# Antibody Mutations Against Ribosomal Protein uL23

The target is bacterial large ribosomal subunit protein uL23.

Target sequence: MEAHDIIIRPIITEKTMDGNTQKKYTFEVAKEATKIDVKRAVEAAFGVKVSKVNTLHVRGRLRRQGRYQGYTRSWKKAVVTLTEESRTIEFFESMV

Starting antibody Fv, with VH and VL each numbered sequentially: VH: QVQLQQSGPELEKPGASVKISCKASGYTYTFQVFNWVKQSHGKSLEWIGLIVTYNGKTSYNQKFRGKATLTVDKSSSTAYMDLLSLTSEDSAVYFCARLNPPDSSFDYWGSGTPVTVSS VL: DIELTQSPAIMSASPGEKVTMTCSASSSVKYIHWYQQKSGTSPKRWIYDTSKLASGVPGRFSGSGSGNSYSLTISSVEAEDDATYYCQQFSNAIHTFGSGTKVEIK

In silico complex, binder last:
């Protein structure tokens, strides 16, 4: 599984960017990706060193728009923690 | 290998609008950050703004707010810039560039799109 | 917004000379990137993260600096180095370019 198939998108919100000061970055990842897959993909994609990966399933949420309602899709979230020696990802640090 | 293909030269009249494009090809992540840069003849580089592909988030140089509008088509990896209410001051070469997220440098540049505004 | 001031605006050099150009920031920045642009062409990434050479950049180029003051040095200029060099920074979601240093090789 190639790195571009594993990392779908970064999750950049005020909450997730608070974790960046602790060298933590949040991504949506492929549902079938293992923690090892995510670690390798992030290291290859960003030239960083990963100490750990925490994953969780994000359940779809109920949404209403006018008379219509439905659930958003479920997805897999990964919180990636870098080693103390690792460089940061400057774009994510600066977009806060 | 990554390439940025920009649309061709534009010749427009004052007051018109123009939309120019920048298509990324080659082996890339679905996450990309396109940047646009203006260079008037004989002048330095001016950063216009950026757009993030996955969510359409933008950041603009204050000078270009109201002048430039950035959009993206995720499915084709194509970024667009609309230049509004053209004047002769808008005559320039417009570059697109890809941001490299680890360092925020521009690692790949398009060949530029000349825009000429004449009466 | 952070302003980048490049100095000198124009310089001349003969092949073999050492040249140094500067990029001064109005506020402290973490990194400076440098781009080379030859007349009629697109800029190319030249030096990034202050001191790292982009792929294919000759070893005669070096970058240094920190805080407010950064420099690009060519240890022994060659004719192909005739170009304009721009510094760049990124902070608070805003990119800024310097005005450029044009190097003319005699």
């Amino acid at each position: 599984m190639e790195a571009h198939d594993i990392i779908i998108r970064p999750i950049i919100t005020e909450k997730t960017m608070d974790g960046n000061t602790q060298k933590k970055y949040t991504f949506e990842v492929a549902k079938e990706a293992t923690k090892i897959d995510v670690k390798r993909a992030v290291e290859a994609a960003f030239g960083v060193k990963v100490s750990k990966v925490n994953t969780l399933h994000v359940r779809g949420r109920l949404r209403r728009q006018g008379r219509y309602q439905g659930y958003t899709r479920s997805w897999k979230k990964a919180v990636v923690t870098l080693t103390e020696e690792s460089r940061t990802i400057e774009f994510f640090e600066s977009m806060v | 290998q990554v390439q940025l293909q920009q649309s061709g030269p534009e010749l427009e009249k004052p007051g018109a609008s123009v939309k120019i494009s920048c298509k990324a090809s080659g082996y890339t992540y679905t996450f990309q950050v396109f940047n646009w840069v203006k260079q008037s003849h004989g002048k330095s580089l001016e950063w216009i703004g950026l757009i993030v592909t996955y969510n359409g988030k933008t950041s603009y140089n204050q000078k270009f707010r109201g002048k430039a509008t950035l959009t993206v088509d995720k499915s084709s990896s194509t970024a667009y810039m609309d230049l509004l209410s053209l004047t002769s001051e808008d005559s320039a070469v417009y570059f697109c560039a890809r941001l490299n997220p680890p360092d925020s440098s521009f690692d790949y540049w398009g060949s530029g799109t000349p825009v000429t505004v004449s009466s | 917004d952070i302003e980048l001031t490049q100095s000198p605006a124009i310089m001349s050099a003969s092949p073999g000379e050492k040249v140094t150009m500067t990029c001064s920031a109005s506020s402290s920045v973490k990194y400076i990137h440098w781009y080379q642009q030859k007349s009629g062409t697109s800029p190319k990434r030249w030096i990034y993260d202050t001191s790292k050479l982009a792929s294919g950049v000759p070893g005669r180029f070096s970058g240094s600096g920190s805080g407010n003051s950064y420099s690009l040095t060519i240890s022994s200029v060659e004719a192909e180095d005739d170009a304009t060099y721009y510094c760049q920074q990124f902070s608070n979601a805003i990119h800024t370019f310097g005005s450029g240093t044009k190097v003319e090789i005699k």

All structures and effects on binding described here are computed, and none has been tested by experiment.

## 1. VH T30N

This candidate ranks about level with the starting design. VH Thr30, in CDR-H1, hydrogen-bonds to the backbone of target Ile8, and asparagine bonds to the backbone of neighboring Ile7 instead. Either small polar side chain can apparently find a partner along this stretch. The starting sequence remains the working design.

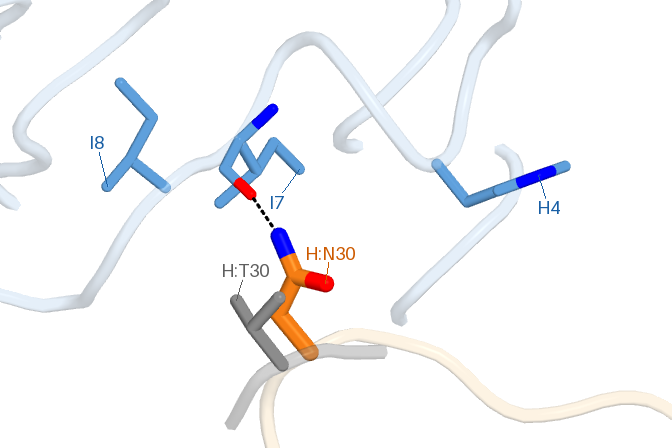
VH T30N near target His4, Ile7 and Ile8, with the old side chain in gray, the new one in orange and the target's residues in blue. Each close-up shows one of several predicted models, with close polar atoms joined by dashes; the text goes by what most predictions agree on, which may be fewer bonds.

## 2. VH Y29F + P102F

Together these mutations give a large predicted loss. In the working design, VH Tyr29 rests against target Ala3, His4 and Ala45. VH Pro102, in CDR-H3, touches target Phe46, while its backbone hydrogen-bonds to Arg87 and Glu90.

The candidate cannot be placed reliably on the target, so its contacts are unknown. One mutation removes a hydroxyl and the other swaps a compact, rigid residue for a bulky one, but their effects cannot be separated. Neither is kept.

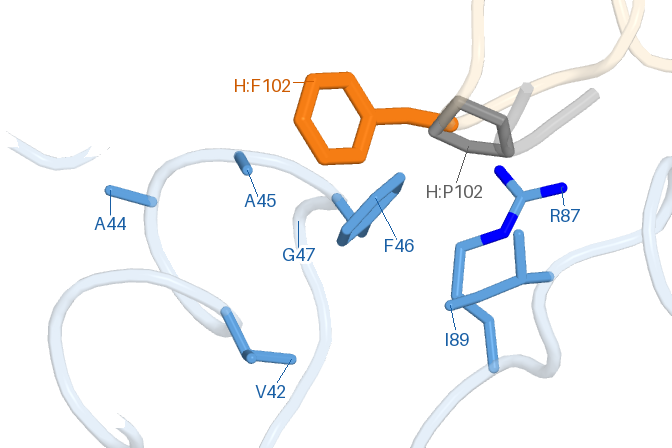
VH P102F, overlaid on the earlier pose, near target Ala45, Phe46, Gly47 and Arg87.

## 3. VH P101L

With leucine at this CDR-H3 position, the modelled interface improves. VH Pro101 lies against target Phe46 and forms a backbone hydrogen bond with Phe91. Leucine retains the Phe46 contact but gives up the bond, and VH Pro102 loses its bonds to target Arg87 and Glu90. Meanwhile, VH Phe31 leaves target Phe92 and picks up Ile7, Ile8 and Arg9.

A larger nonpolar side chain may suit this aromatic surface, and the rearranged packing seems to outweigh the lost hydrogen bonds. P101L enters the working design.

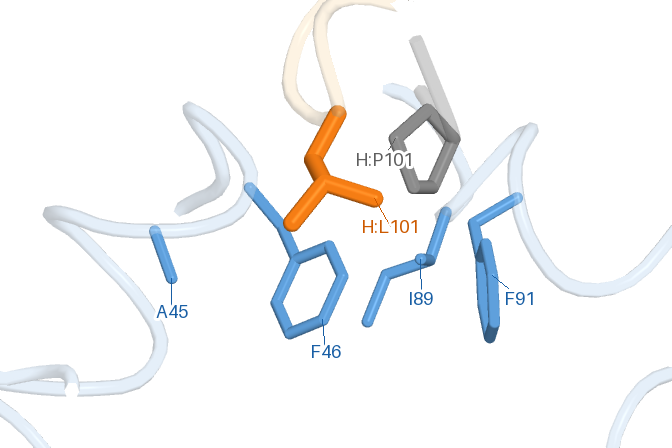
VH P101L beside target Ala45, Phe46, Ile89 and Phe91.

## 4. VH Y54K + VL F90W

This pair is expected to make a much weaker binder. VH Tyr54, in CDR-H2, both lies against target Pro10 and hydrogen-bonds to its backbone. VL Phe90, in CDR-L3, touches target Ser94.

No dependable pose emerges for the candidate. Lysine lacks the flat face that tyrosine offers to proline, and tryptophan needs more room than phenylalanine, so either could be responsible. The working design stays as it is.

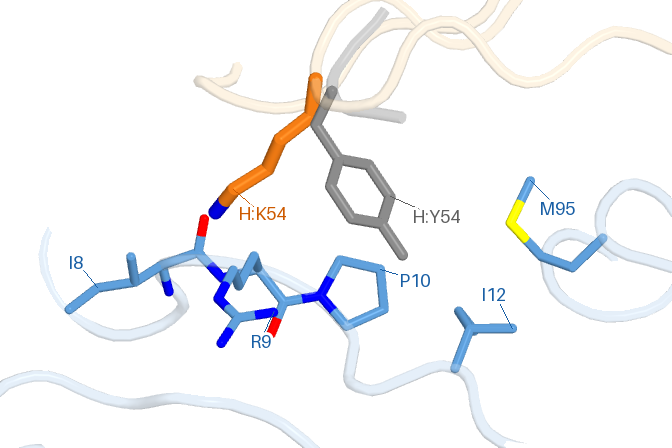
VH Y54K, overlaid on the earlier pose, near target Arg9, Pro10 and Ile12.

## 5. VH T30I

Isoleucine at VH position 30 ranks lower. It is branched like threonine but has no hydroxyl, so the hydrogen bond to the backbone of target Ile8 disappears, leaving only a glancing contact with His4. VH Phe31 also slips from target Ile7, Ile8 and Arg9 back to Phe92.

Since asparagine was tolerated here, the position probably needs a side chain that can hydrogen-bond to the target backbone. Thr30 stays.

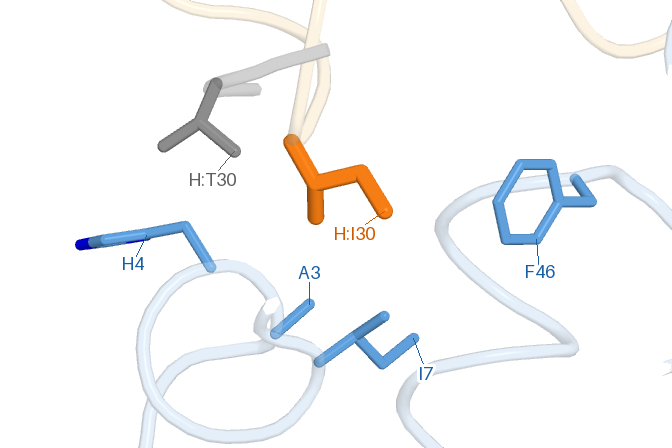
VH T30I near target His4, Ile7 and Phe46, with the old binder overlaid on the new pose.

## 6. VH L99F + VL D49Y

The modelled interface deteriorates sharply with these two mutations. VH Leu99, in CDR-H3, has no consistent target contact in the working design, whereas VL Asp49, in CDR-L2, forms a salt bridge with target Arg87.

The candidate's pose is too uncertain to interpret. Tyrosine cannot supply the negative charge for that bridge, which is a plausible cause, although added bulk at VH position 99 may also matter. Both mutations are dropped.

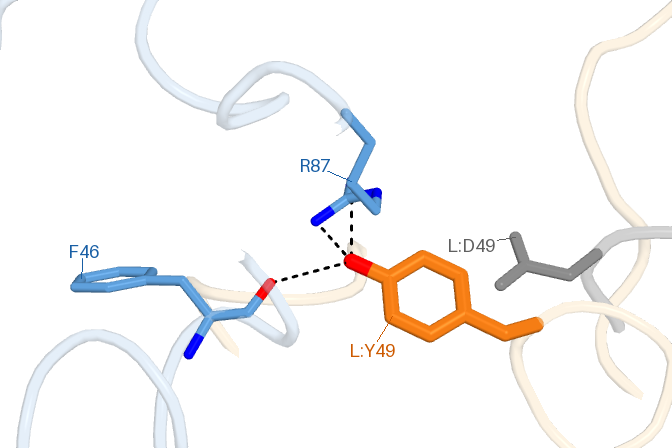
VL D49Y near target Phe46 and Arg87.

## 7. VH T53Q + S104N

The result for this pair is a predicted gain. Neither threonine nor glutamine at VH position 53, in CDR-H2, holds a steady contact with the target. At VH position 104, in CDR-H3, serine and asparagine both just brush target Glu90 and Phe91. Elsewhere, VH Pro102 gains target Gly47, while VH Phe31 loses Ile8 and Arg9.

These contacts do not explain the gain, and neither mutation can be credited alone. Both join P101L in the working design.

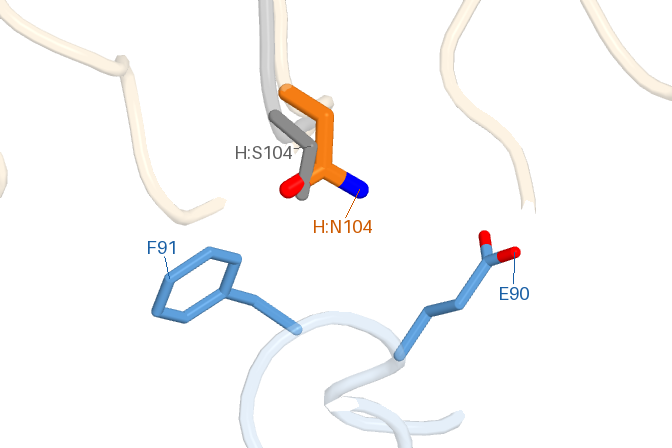
VH S104N beside target Glu90 and Phe91.

## 8. VH P102L + VL D49E

This candidate ranks far below the working design. VH Pro102 sits against target Ala45, Phe46 and Gly47. Leucine shifts to Phe46 and Ile89, and backbone hydrogen bonds form from VH positions 101 and 102 to the target's Arg87 to Phe91 segment. VL Glu49 preserves the salt bridge with target Arg87.

However, VH Leu50 loses target Phe91, VH Lys57 loses its bond to the Met95 backbone, and VL Tyr31 loses Arg87. Either mutation may displace the binder, and the new hydrogen bonds apparently do not compensate. The pair is discarded.

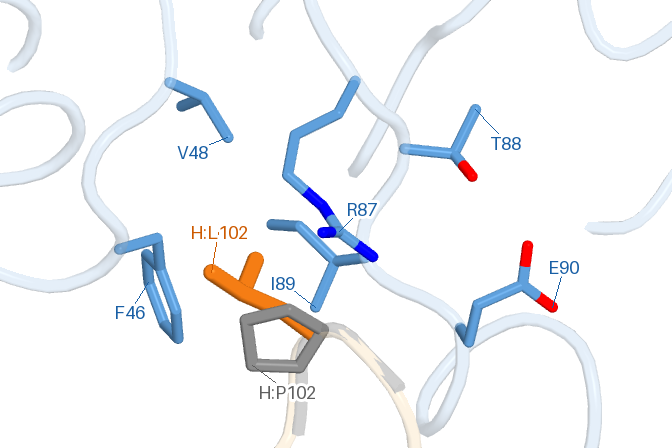
VH P102L near target Phe46, Arg87, Ile89 and Glu90, with the old binder overlaid on the new pose.

## 9. VH P102R

Arginine here leaves the ranking essentially unchanged. Like proline, it touches target Phe46 and Gly47, but it exchanges the Ala45 contact for a hydrogen bond to the Ala44 backbone. A close approach between two positive residues, VL Lys52 and target Arg87, also disappears.

Proline is thus not indispensable, perhaps because arginine's flexible chain can cover similar ground while its polar tip finds a partner. With no clear advantage to the change, Pro102 stays.

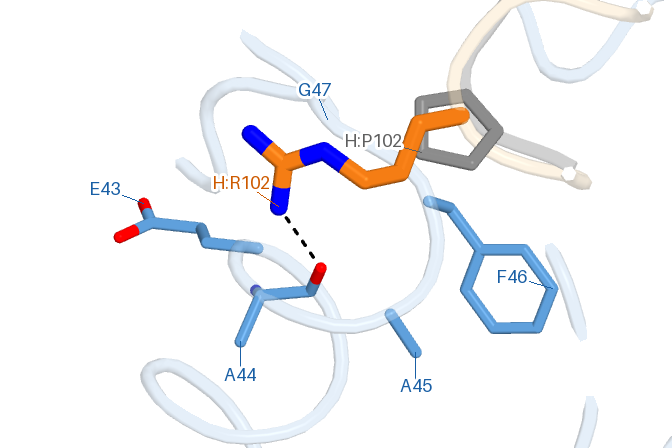
VH P102R beside target Ala44, Ala45, Phe46 and Gly47.

## 10. VH Y29I + K57V

A large predicted loss follows from these mutations. VH Tyr29 packs against target His4 and Ala45, which isoleucine only grazes. VH Lys57, in CDR-H2, lies along target Met95 and hydrogen-bonds to its backbone, whereas valine makes no lasting contact. VH Pro102 also loses target Ala45.

Both replacements are shorter and branched, and probably lack the reach these sites require. Their separate costs are unknown, and neither is carried forward.

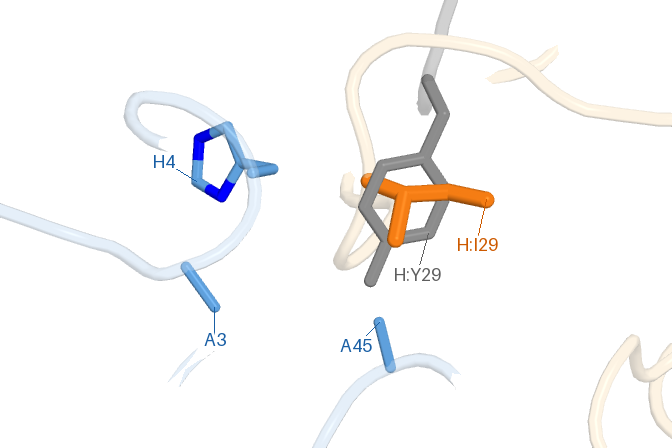
VH Y29I near target Ala3, His4 and Ala45.

## 11. VH N104D + VL N92Q

These substitutions are expected to weaken binding greatly. VH Asn104 lightly touches target Glu90 and Phe91, while aspartate grazes only Glu90. VL Asn92, in CDR-L3, has a faint contact with target Ser94 that glutamine does not maintain. VH Leu50 also loses target Phe91, and VH Lys57 its bond to Met95.

Aspartate places a negative charge near target Glu90, so repulsion is a reasonable explanation, though the VL mutation may contribute. Both asparagines are retained.

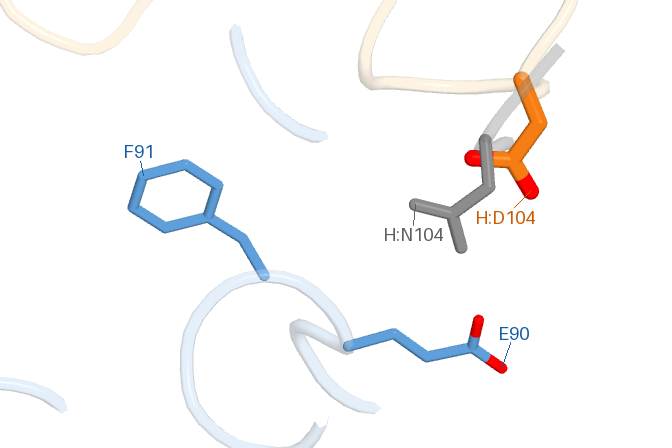
VH N104D beside target Glu90 and Phe91.

## 12. VH V33I

Adding one carbon at this CDR-H1 position gives a predicted loss. Valine and isoleucine both pack against target Phe91, and the only contact lost is a separate one, between VH Pro102 and target Ala45. The contacts offer little explanation, though valine may already fill the available space. Val33 stays.

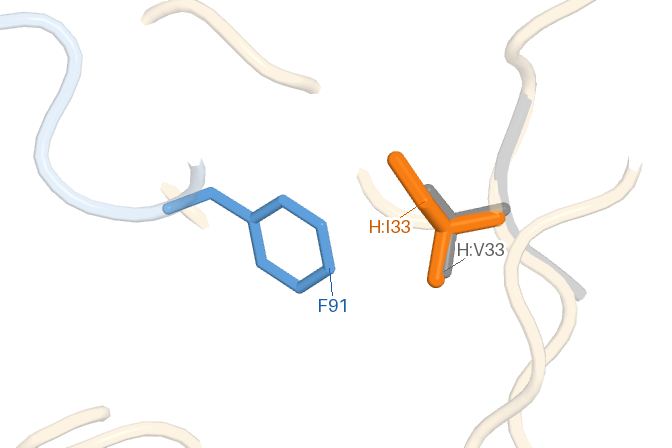
VH V33I against target Phe91.

## 13. VH Y29G + VL Y31I

Replacing these two tyrosines ranks much lower. Glycine at VH position 29 gives up the packing against target His4 and Ala45. Isoleucine at VL position 31, in CDR-L1, abandons the contact with target Arg87. VH Thr30 also loses its bond to target Ile8, and VH Pro102 loses Ala45 and Gly47, although VL Phe90 gains Ser94.

Removing both rings plausibly loosens the whole interface, but the blame cannot be divided. The working design keeps both tyrosines.

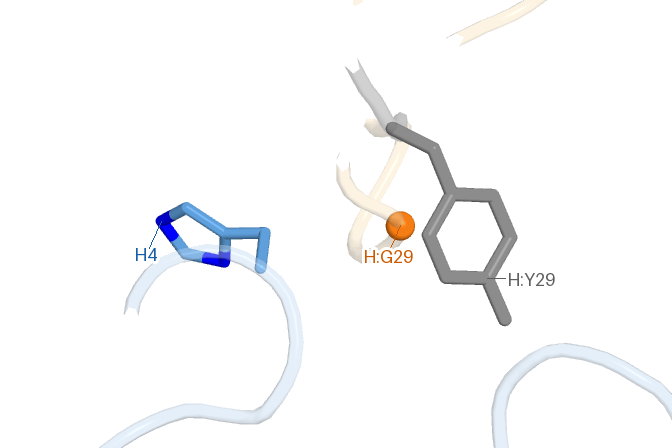
VH Y29G near target His4, with the old binder overlaid on the new pose.

## 14. VH L101Y

The tyrosine candidate is expected to be a stronger binder. VH Leu101 touches target Phe46 and Phe91 in the working design, and tyrosine keeps both while also reaching Phe92. VH Phe31 takes up target Ala45 as VH Pro102 releases it. VL Tyr31 trades its contact with target Arg87 for a hydrogen bond to Glu90, and VL Phe90 gains Ser94.

The progression from proline to leucine to tyrosine suggests that this cluster of phenylalanines rewards a broad side chain that can fill it. L101Y is carried forward.

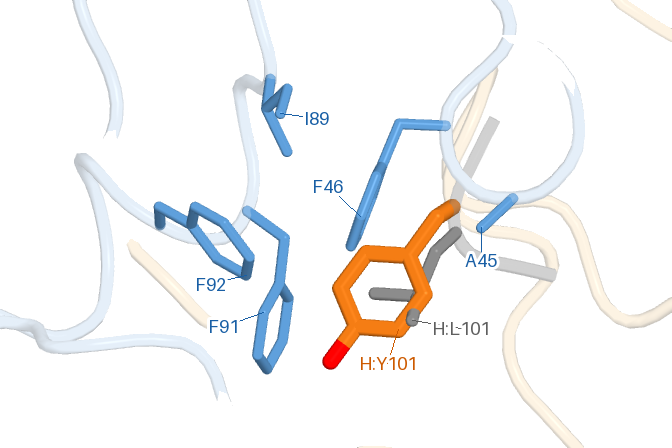
VH L101Y among target Phe46, Phe91 and Phe92.

## 15. VL D49N

This single mutation produces a large predicted loss. VL Asp49 forms the salt bridge with target Arg87, and the asparagine candidate has no trustworthy pose. Because asparagine is nearly the same size and shape but neutral, the comparison points to the negative charge as the important feature. Asp49 is retained.

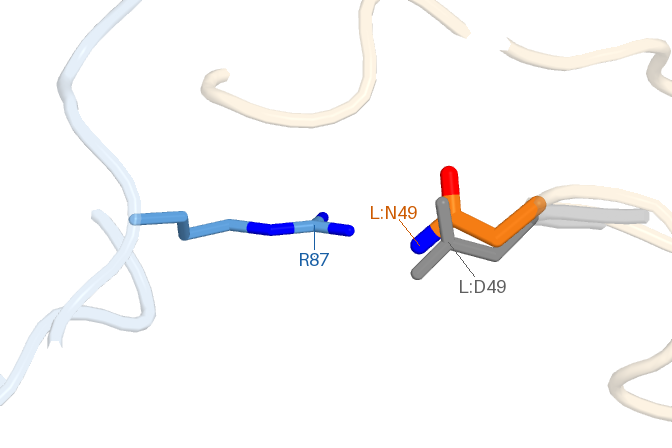
VL D49N, overlaid on the earlier pose, near target Arg87.

## 16. VL D49R

With arginine at VL position 49, the candidate ranks far lower and again cannot be positioned with confidence. The mutation replaces target Arg87's acidic partner with a longer, positive side chain. Repulsion may add to the damage, but the asparagine result suggests that losing the charge pair is enough. The working design is unchanged.

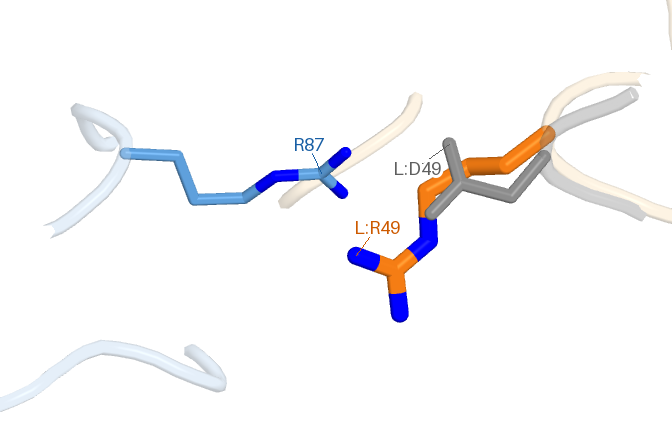
VL D49R, overlaid on the earlier pose, near target Arg87.

## The resulting design

The best design overall is candidate 14, which differs from the start by VH T53Q + P101Y + S104N. It ranks far higher than the starting design, and its interface is predicted with confidence.

Final sequence: VH: QVQLQQSGPELEKPGASVKISCKASGYTYTFQVFNWVKQSHGKSLEWIGLIVQYNGKTSYNQKFRGKATLTVDKSSSTAYMDLLSLTSEDSAVYFCARLNYPDNSFDYWGSGTPVTVSS VL: DIELTQSPAIMSASPGEKVTMTCSASSSVKYIHWYQQKSGTSPKRWIYDTSKLASGVPGRFSGSGSGNSYSLTISSVEAEDDATYYCQQFSNAIHTFGSGTKVEIK

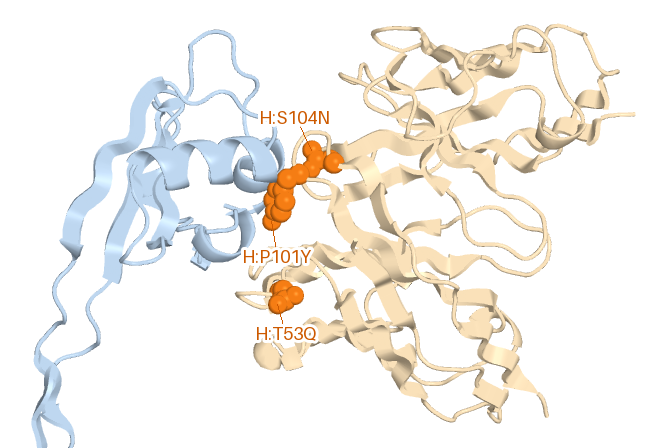
The final complex, with the target in pale blue, the binder in pale orange and the side chains that differ from the start as orange spheres.

## What this target wants from a binder

The predictions favor nonpolar packing around target Phe46, Phe91 and Phe92. A large aromatic residue at VH position 101 does best among those tried, with tyrosine touching all three. VH Val33, Leu50, Val52 and Leu99 and VL Phe90 surround target Phe91, while VH Phe31 spans Ile7, Pro10, Ala45 and Phe46. Extra bulk is not favored everywhere, as VH V33I shows.

Among polar contacts, the predictions favor aspartate at VL position 49, opposite target Arg87, and threonine or asparagine at VH position 30, beside the target's Ile7 and Ile8 backbone. In the final model, target Glu90 hydrogen-bonds to VH Asn104 and VL Tyr31 and forms a salt bridge with VL Lys30. VH position 102 accepts proline or arginine against target Phe46 and Gly47.

At the edges, the favored design keeps VH Tyr29 against target His4 and Ala45, VH Tyr54 against Arg9 and Pro10, and VH Lys57 against Met95. These positions were changed only in pairs, so their individual importance is less certain.

The predictions argue most clearly against neutralizing or reversing the charge at VL position 49. They also disfavor a nonpolar residue at VH position 30 and, more tentatively, shorter side chains at the edges or an acidic residue beside target Glu90.